# Designing a minibinder for a Treponema parvum phasin

The target is a phasin family protein from Treponema parvum.

Target sequence: MGKFTDQVKGYLDKGVAASKIALDKAGTVVQGLGELGVLKFEHKKLNSDKKKTLQRLGSEVYSLSSAKGVEQISFEDEKISGIIKELKTLDKEINKREKKIKAMEKDEKR

Starting binder: SKEERLQEMLSKILRLYQEFENAGPDPEKERKLRRRLRRVAREYMPPDDAELFVDAIAFGSEDMASKVLERAILAIRNQ

In silico complex, binder last:
């Protein structure tokens, strides 16, 4: 549950000064969080979200195909079209991050 | 005091994080909690760090959330 929750509770119970080792570690690690690192984090999370949304689409199609009397499934279906709209938005956001990452990695190689 | 400000930040964040964990998969509730968390984070962090913290919490990325929180702790202690 909560490596993060336990960490915060530890800070509250013991006081921040008593956690010198954790703060030294944090200071060292946080210096590496540049704009490129943040973009890569967002890109990875957006791709994970797209995968989950595709799984939702598959589940909805399967549910509709199992309904009695259904011989065809339309992309005009309210739920199907809504999920496809979500996927298009995710693709747009993923593409934005890919372009920024590519540009920044080209600059770093120089 | 610096310690009182740190305790205020940590208590607010802990409460909201527990609400995130208890919210389940309700997208509307998650959006409202994300806005509340952003407001709290902006009280204690620069805007870029606050956005990173909110994203880390929303994704359930505890390692990233810890990194940004500890950065905020160091900033407050060094003021």
């Amino acid at each position: 549950m909560g490596k993060f929750t336990d960490q915060v509770k530890g800070y509250l119970d013991k006081g921040v000064a008593a956690s010198k080792i954790a703060l030294d570690k944090a200071g060292t690690v946080v210096q590496g969080l540049g704009e490129l690192g943040v973009l890569k984090f967002e890109h990875k999370k957006l791709n994970s979200d797209k995968k989950k949304t595709l799984q939702r689409l598959g589940s909805e199609v399967y549910s509709l195909s199992s309904a009695k009397g259904v011989e065809q499934i339309s992309f005009e279906d309210e739920k199907i079209s809504g999920i496809i709209k979500e996927l298009k938005t995710l693709d747009k956001e993923i593409n934005k991050r890919e372009k920024k990452i590519k540009a920044m990695e080209k600059d770093e190689k120089r | 005091s610096k310690e009182e400000r740190l305790q205020e930040m940590l208590s607010k964040i802990l409460r909201l994080y527990q609400e995130f964990e208890n919210a389940g998969p309700d997208p509307e509730k998650e959006r409202k909690l994300r806005r509340r968390l952003r407001r709290v984070a902006r009280e204690y962090m620069p805007p870029d760090d606050a956005e990173l913290f909110v994203d880390a919490i929303a994704f359930g990325s505890e390692d990233m959330a810890s990194k940004v929180l500890e950065r905020a702790i160091l900033a407050i202690r060094n003021q």

All structures and changes in binding described here are computed predictions, and none has been measured.

## The binder's third and fourth helices

The starting binder is the first template, the design on which substitutions are made, and it cannot be placed reliably on the target. What happens with leucine in place of both its Phe59 and its Glu70?

Predicted affinity stays about the same, and the template is kept. The variant has no dependable placement either, so there are no contacts to interpret.

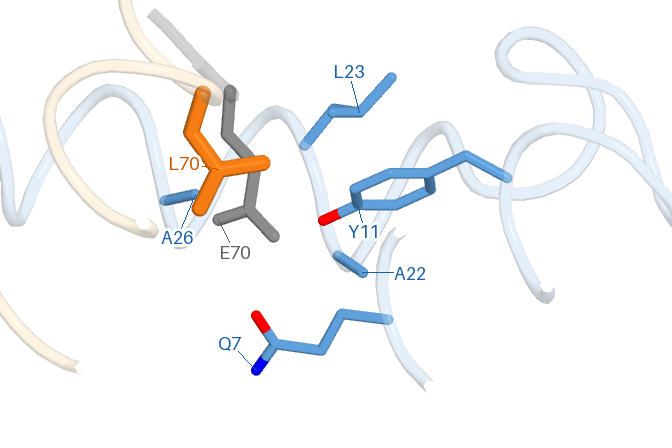
Leucine (orange) in place of binder Glu70 (gray), with target Gln7, Tyr11, Ala22, Leu23 and Ala26 in blue. Throughout, dashed lines are the polar contacts of just the one model drawn; a bond that most other predictions lack is treated as absent in the text.

How does the design fare with methionine in place of both Glu70 and Arg71, binder residues whose partners are still unknown?

It ranks lower and is set aside. Its position on the target remains uncertain, leaving the decline unexplained.

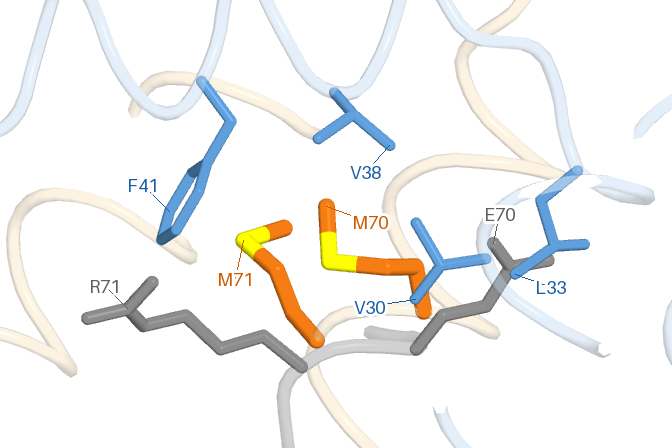
Methionines in place of binder Glu70 and Arg71 near target Val30, Leu33, Val38 and Phe41, with the old binder laid onto the new pose.

Still without contacts as a guide, what follows from glutamine in place of binder Phe53 and phenylalanine in place of Lys67?

Predicted affinity increases, and this design becomes the template. The binder now takes a defined position: Phe67 rests against target Val29, Val30, Leu33 and Val38, while Gln53 just brushes target Phe4. An aromatic ring probably suits that nonpolar patch better than a charged lysine, although this step does not separate the two substitutions.

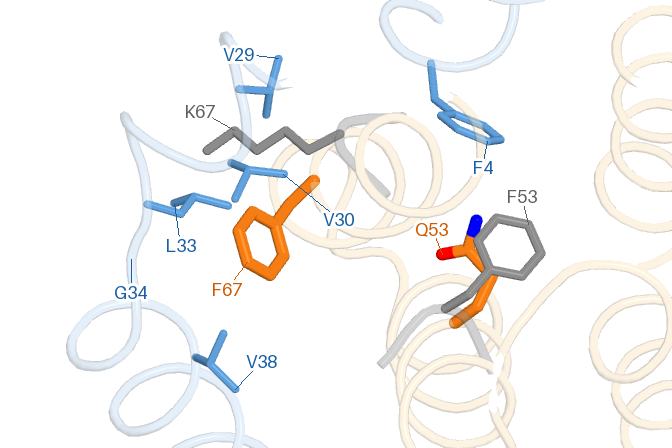
Phenylalanine in place of binder Lys67 and glutamine in place of Phe53, with target Phe4, Val29, Val30, Leu33 and Val38.

## The first helix and the patch around target Phe41

Binder Gln18 grazes target Lys9. What does arginine in place of Gln18 do?

It is predicted to weaken binding and is dropped. The binder loses its well-defined placement, perhaps because arginine brings a positive charge close to that of the lysine.

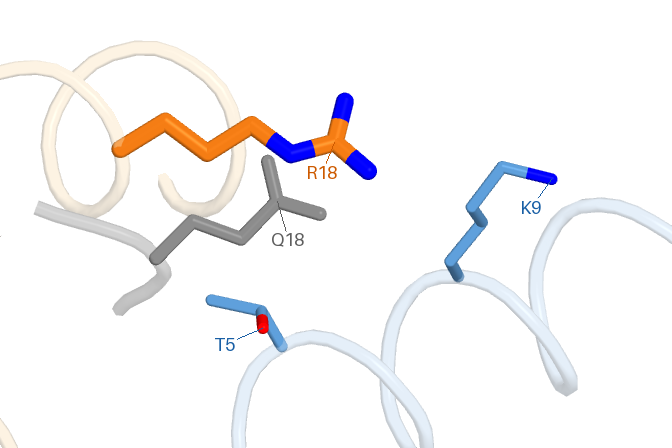
Arginine in place of binder Gln18, beside target Thr5 and Lys9.

Binder Leu10 nestles among target Val8, Tyr11 and Leu12, and binder Ile57 lightly meets target Phe4. What comes of isoleucine in place of Leu10 and threonine in place of Ile57?

Predicted affinity decreases sharply, so the template stays. No reliable complex emerges. Isoleucine branches nearer the backbone and may fit leucine's niche badly, while threonine adds polarity to a nonpolar position; either could be responsible.

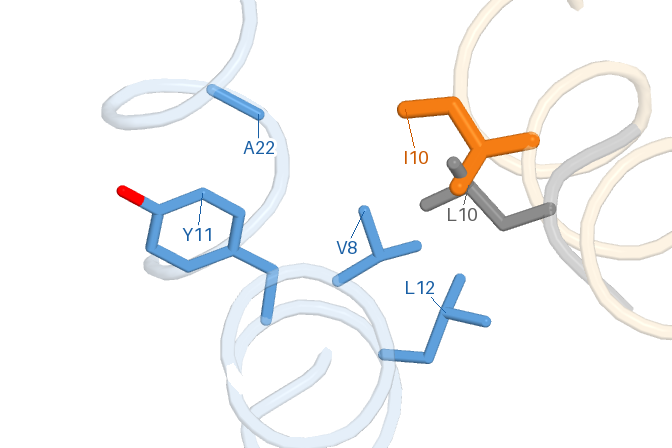
Isoleucine in place of binder Leu10, with target Val8, Tyr11, Leu12 and Ala22.

Binder Leu6 lies against target Ser19 and Leu23, and binder Phe59 against target Phe41, Lys44, Lys45 and Ser48. How about alanine in place of Leu6 and valine in place of Phe59?

The result is a far poorer predicted binder, and neither substitution is kept. Its contacts cannot be assigned, but both side chains shrink, which plausibly removes packing at two separate sites.

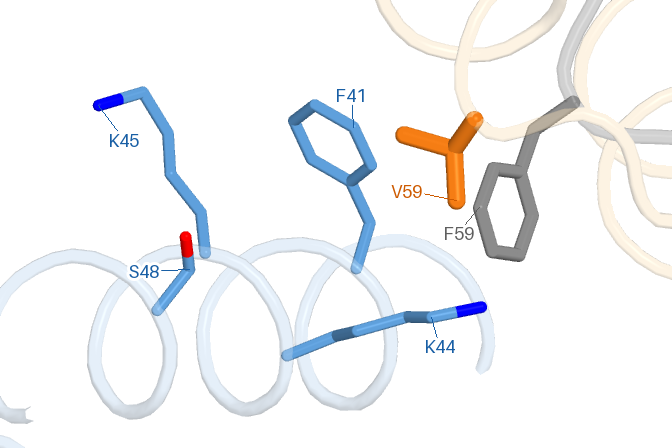
Valine in place of binder Phe59, with target Phe41, Lys44, Lys45 and Ser48.

Near Phe59, binder Ala56 only just reaches target Phe41. What is the effect of arginine in place of Ala56 and tryptophan in place of Phe59?

This variant ranks far lower and is discarded. It has no trustworthy pose. Both side chains grow, so crowding is a possible cause, as is repulsion between the arginine and target Lys44 and Lys45.

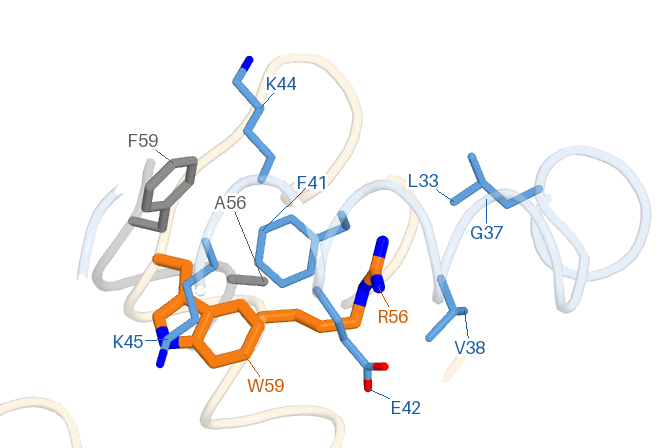
Tryptophan in place of binder Phe59 and arginine in place of Ala56, laid onto the earlier pose near target Val38, Phe41, Lys44 and Lys45.

Back at the glancing contact with target Lys9, what does leucine in place of binder Gln18 do?

It is predicted to strengthen binding and joins the template. Leu18 skims target Thr5. Further along, binder Glu3 hydrogen-bonds to the backbone of target Val16, and binder Leu6 and Arg77 lean on that valine, while Glu3 leaves target Ser19 and Leu23, and Leu6 leaves Ser19. Since its own contact is so slight, leucine may act by stabilizing or repositioning the first helix.

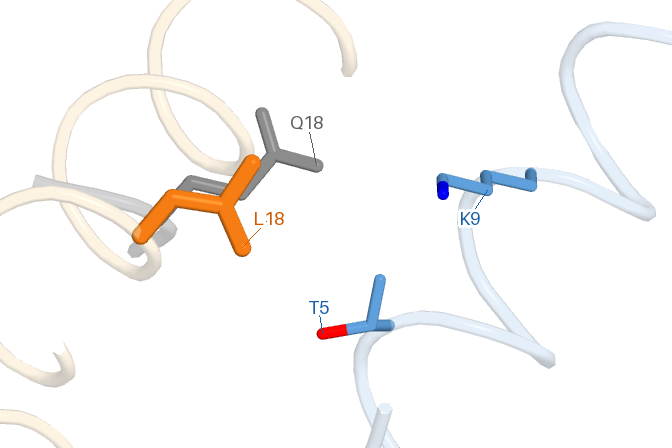
Leucine in place of binder Gln18, beside target Thr5 and Lys9.

## The target's lysines and the binder's loop

Binder Arg34 sits near the like charge of target Lys45, while binder Asp55 forms a salt bridge with that lysine and touches target Phe41. Binder Glu62 hydrogen-bonds to the backbone of target Lys3 and Phe4, and binder Glu70 to target Gln7 and Tyr11. What results from valine in place of Arg34, glutamate in place of Asp55, tyrosine in place of Glu62 and aspartate in place of Glu70?

Predicted affinity decreases greatly, and the template is unchanged. The binder can no longer be positioned with confidence. Losing Glu62's hold on the backbone may matter, but no single substitution can be blamed.

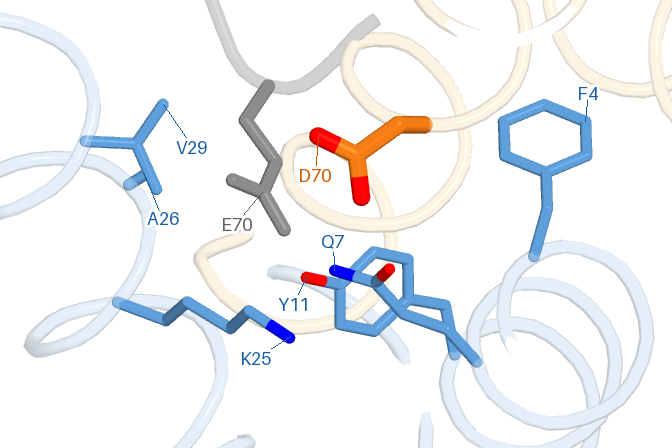
Aspartate in place of binder Glu70, laid onto the earlier pose near target Gln7, Tyr11, Ala26 and Val29.

Binder Gln7, Ser61 and Ile73 touch target Leu12, Phe41 and Tyr11, respectively, and binder Phe59 covers the Phe41 patch. Where does a design rank with arginine in place of Gln7, serine in place of Phe59, aspartate in place of Ser61 and alanine in place of Ile73?

It ranks far lower and is not carried forward. No clear binding arrangement survives. A reasonable guess is that trimming Phe59 and Ile73 removes too much nonpolar surface.

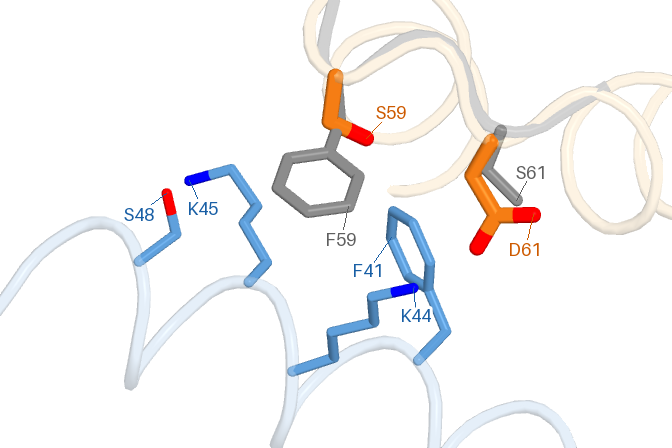
Serine in place of binder Phe59 and aspartate in place of Ser61, laid onto the earlier pose near target Phe41, Lys44, Lys45 and Ser48.

What does aspartate in place of Ser61 do alone, in the binder loop that touches target Phe41?

Predicted affinity is essentially unchanged, and the template keeps its serine. Asp61 holds the Phe41 contact and adds a salt bridge to target Lys44. However, the bridge from binder Asp55 to target Lys45 disappears, along with Glu3's hydrogen bond and Arg77's packing at target Val16. Gains and losses may cancel.

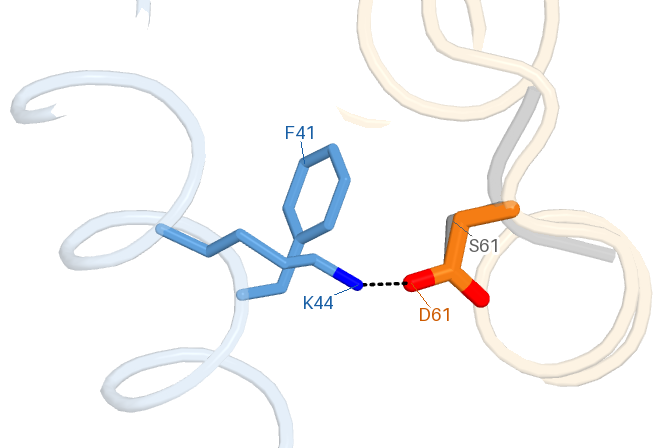
Aspartate in place of binder Ser61, with target Phe41 and Lys44.

## Around target Phe4, Gln7 and Tyr11

Binder Tyr17 rests on target Phe4 and binder Arg77 on target Val16. Binder Ser66 and Glu70 both hydrogen-bond to target Gln7, and Glu70 also to Tyr11. What follows from histidine in place of Tyr17, isoleucine in place of Ser66, arginine in place of Glu70 and leucine in place of Arg77?

Together they are predicted to weaken binding severely, and none is adopted. The pose becomes uncertain. A long, positive arginine may be hard to accommodate at position 70, though the other substitutions could contribute.

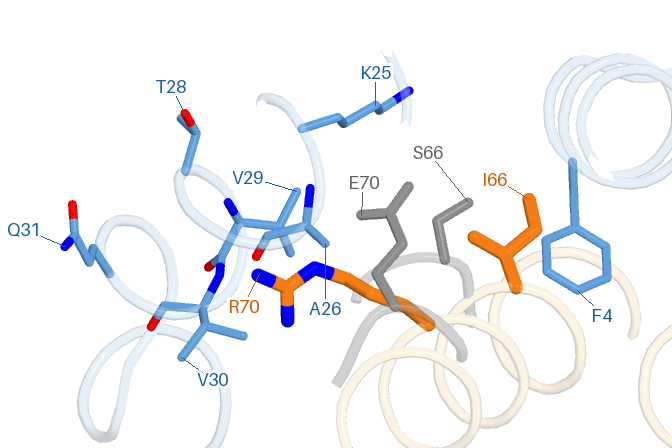
Arginine in place of binder Glu70 and isoleucine in place of Ser66, laid onto the earlier pose near target Phe4, Lys25, Ala26 and Val29.

Binder Tyr17 and Phe59 meet the rings of target Phe4 and Phe41, respectively. What happens with histidine in place of Tyr17 and leucine in place of Phe59?

This is a much poorer predicted binder, so the template stands. Its placement is unresolved, possibly because leucine cannot reproduce the broad contact of a flat ring. Leucine at 59 also appears in the neutral first step, but that template has no defined interface to lose.

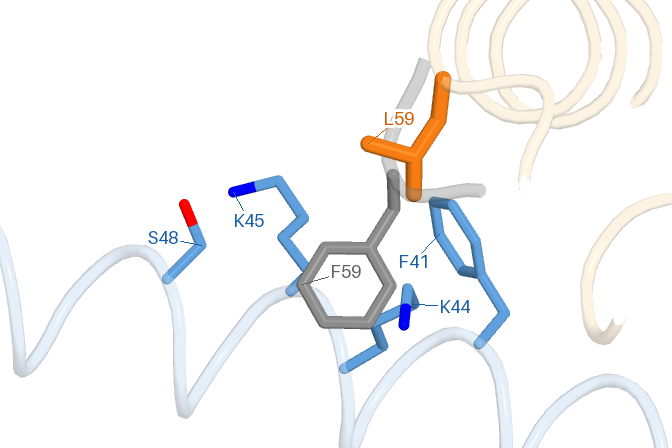
Leucine in place of binder Phe59, with target Phe41, Lys44, Lys45 and Ser48.

Binder Leu14 lies against target Thr5, Val8 and Lys9, while binder Tyr17, Arg34 and Ser61 sit by target Phe4, Lys45 and Phe41, respectively. How does the design respond to asparagine in place of Leu14, methionine in place of Tyr17, alanine in place of Arg34 and valine in place of Ser61?

Predicted affinity decreases steeply, and the variant is dropped. The complex is too uncertain to read. Polar asparagine probably packs poorly where leucine sits, and any benefit from removing Arg34's charge is outweighed.

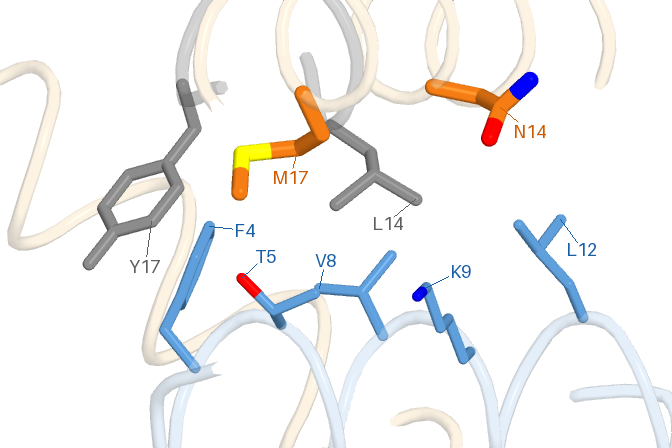
Asparagine in place of binder Leu14 and methionine in place of Tyr17, laid onto the earlier pose near target Phe4, Thr5, Val8 and Lys9.

Binder Tyr17 and Leu69 both press on target Phe4, binder Ser61 touches target Phe41, and binder Ser66 hydrogen-bonds to target Gln7. What comes of histidine in place of Tyr17, aspartate in place of Ser61, leucine in place of Ser66 and alanine in place of Leu69?

The design ranks higher and becomes the template. Leu66 spreads across target Lys3, Phe4 and Gln7, His17 stays on Phe4, Ala69 hardly reaches it, and Asp61 pairs with target Lys44. Binder Glu70 loses its bond to Gln7, and Arg77 leaves target Val16.

Leu66's packing may outweigh the lost hydrogen bonds, though its effect is not isolated. Histidine's acceptance here also points to Leu59 as the likelier cause of the earlier loss with that pair.

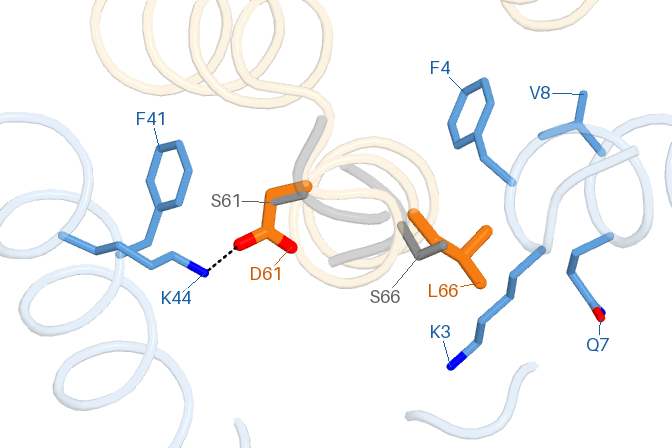
Leucine in place of binder Ser66 and aspartate in place of Ser61, with target Lys3, Phe4, Gln7, Phe41 and Lys44.

Binder Glu70 now hydrogen-bonds to target Tyr11 and lies against both it and Leu23, while binder Leu74 contacts target Ile21. What is the effect of alanine in place of Glu70 and isoleucine in place of Leu74?

Predicted affinity increases, and both substitutions are kept. Ala70 fits against target Ala26 and Val29, and Ile74 against target Leu23 and Ala26. Binder Glu3 and Leu6 leave target Val16, with Glu3 gaining backbone hydrogen bonds to target Gly15 and Ala18 and a contact with Ala17. The nonpolar pair probably lets this stretch of the target settle closer, although neither can be credited alone.

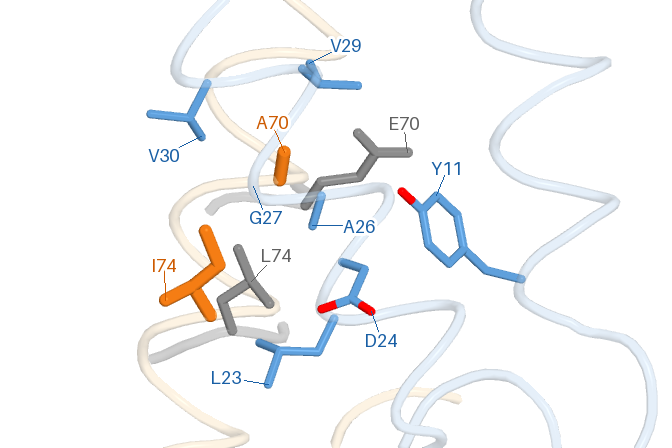
Alanine in place of binder Glu70 and isoleucine in place of Leu74, with target Tyr11, Leu23, Ala26 and Val29.

## The whole interface

This last design is the best overall. It ranks far higher than the start, and its interface is predicted with moderate confidence.

Final binder: SKEERLQEMLSKILRLHLEFENAGPDPEKERKLRRRLRRVAREYMPPDDAELQVDAIAFGDEDMALFVAARAIIAIRNQ

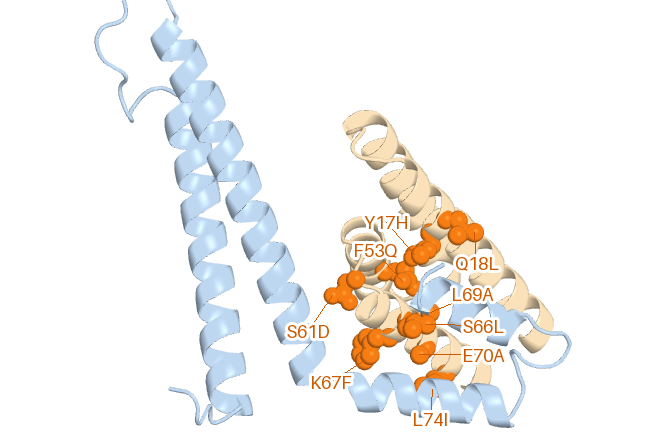
The final complex, with the target pale blue, the binder pale orange and side chains that differ from the start as orange spheres.

The predictions favor a binder that covers the target's nonpolar surfaces with well-fitted side chains. Binder Phe67 and Met64 cover the region of target Val30, Leu33 and Val38, and Phe59 supplies a ring for target Phe41 and its neighboring lysines. Binder Leu10, Leu14, His17 and Leu66 line the target helix bearing Phe4, Val8, Tyr11 and Leu12, with leucine preferred at peripheral position 18. Small Ala70 and nonpolar Ile74 together suit target Leu23, Ala26 and Val29.

Acidic side chains complete the modelled interface: binder Glu3 and Glu62 bond to the target's backbone, while Asp61 and Asp63 pair with target Lys44 and Lys3. Asp61 alone, however, brings no predicted gain.

The predictions disfavor arginine at position 18, near target Lys9. They also argue against replacing Phe59 once the interface has formed, or disturbing Leu10 or Leu14, though those cautions rest on substitutions made in combination.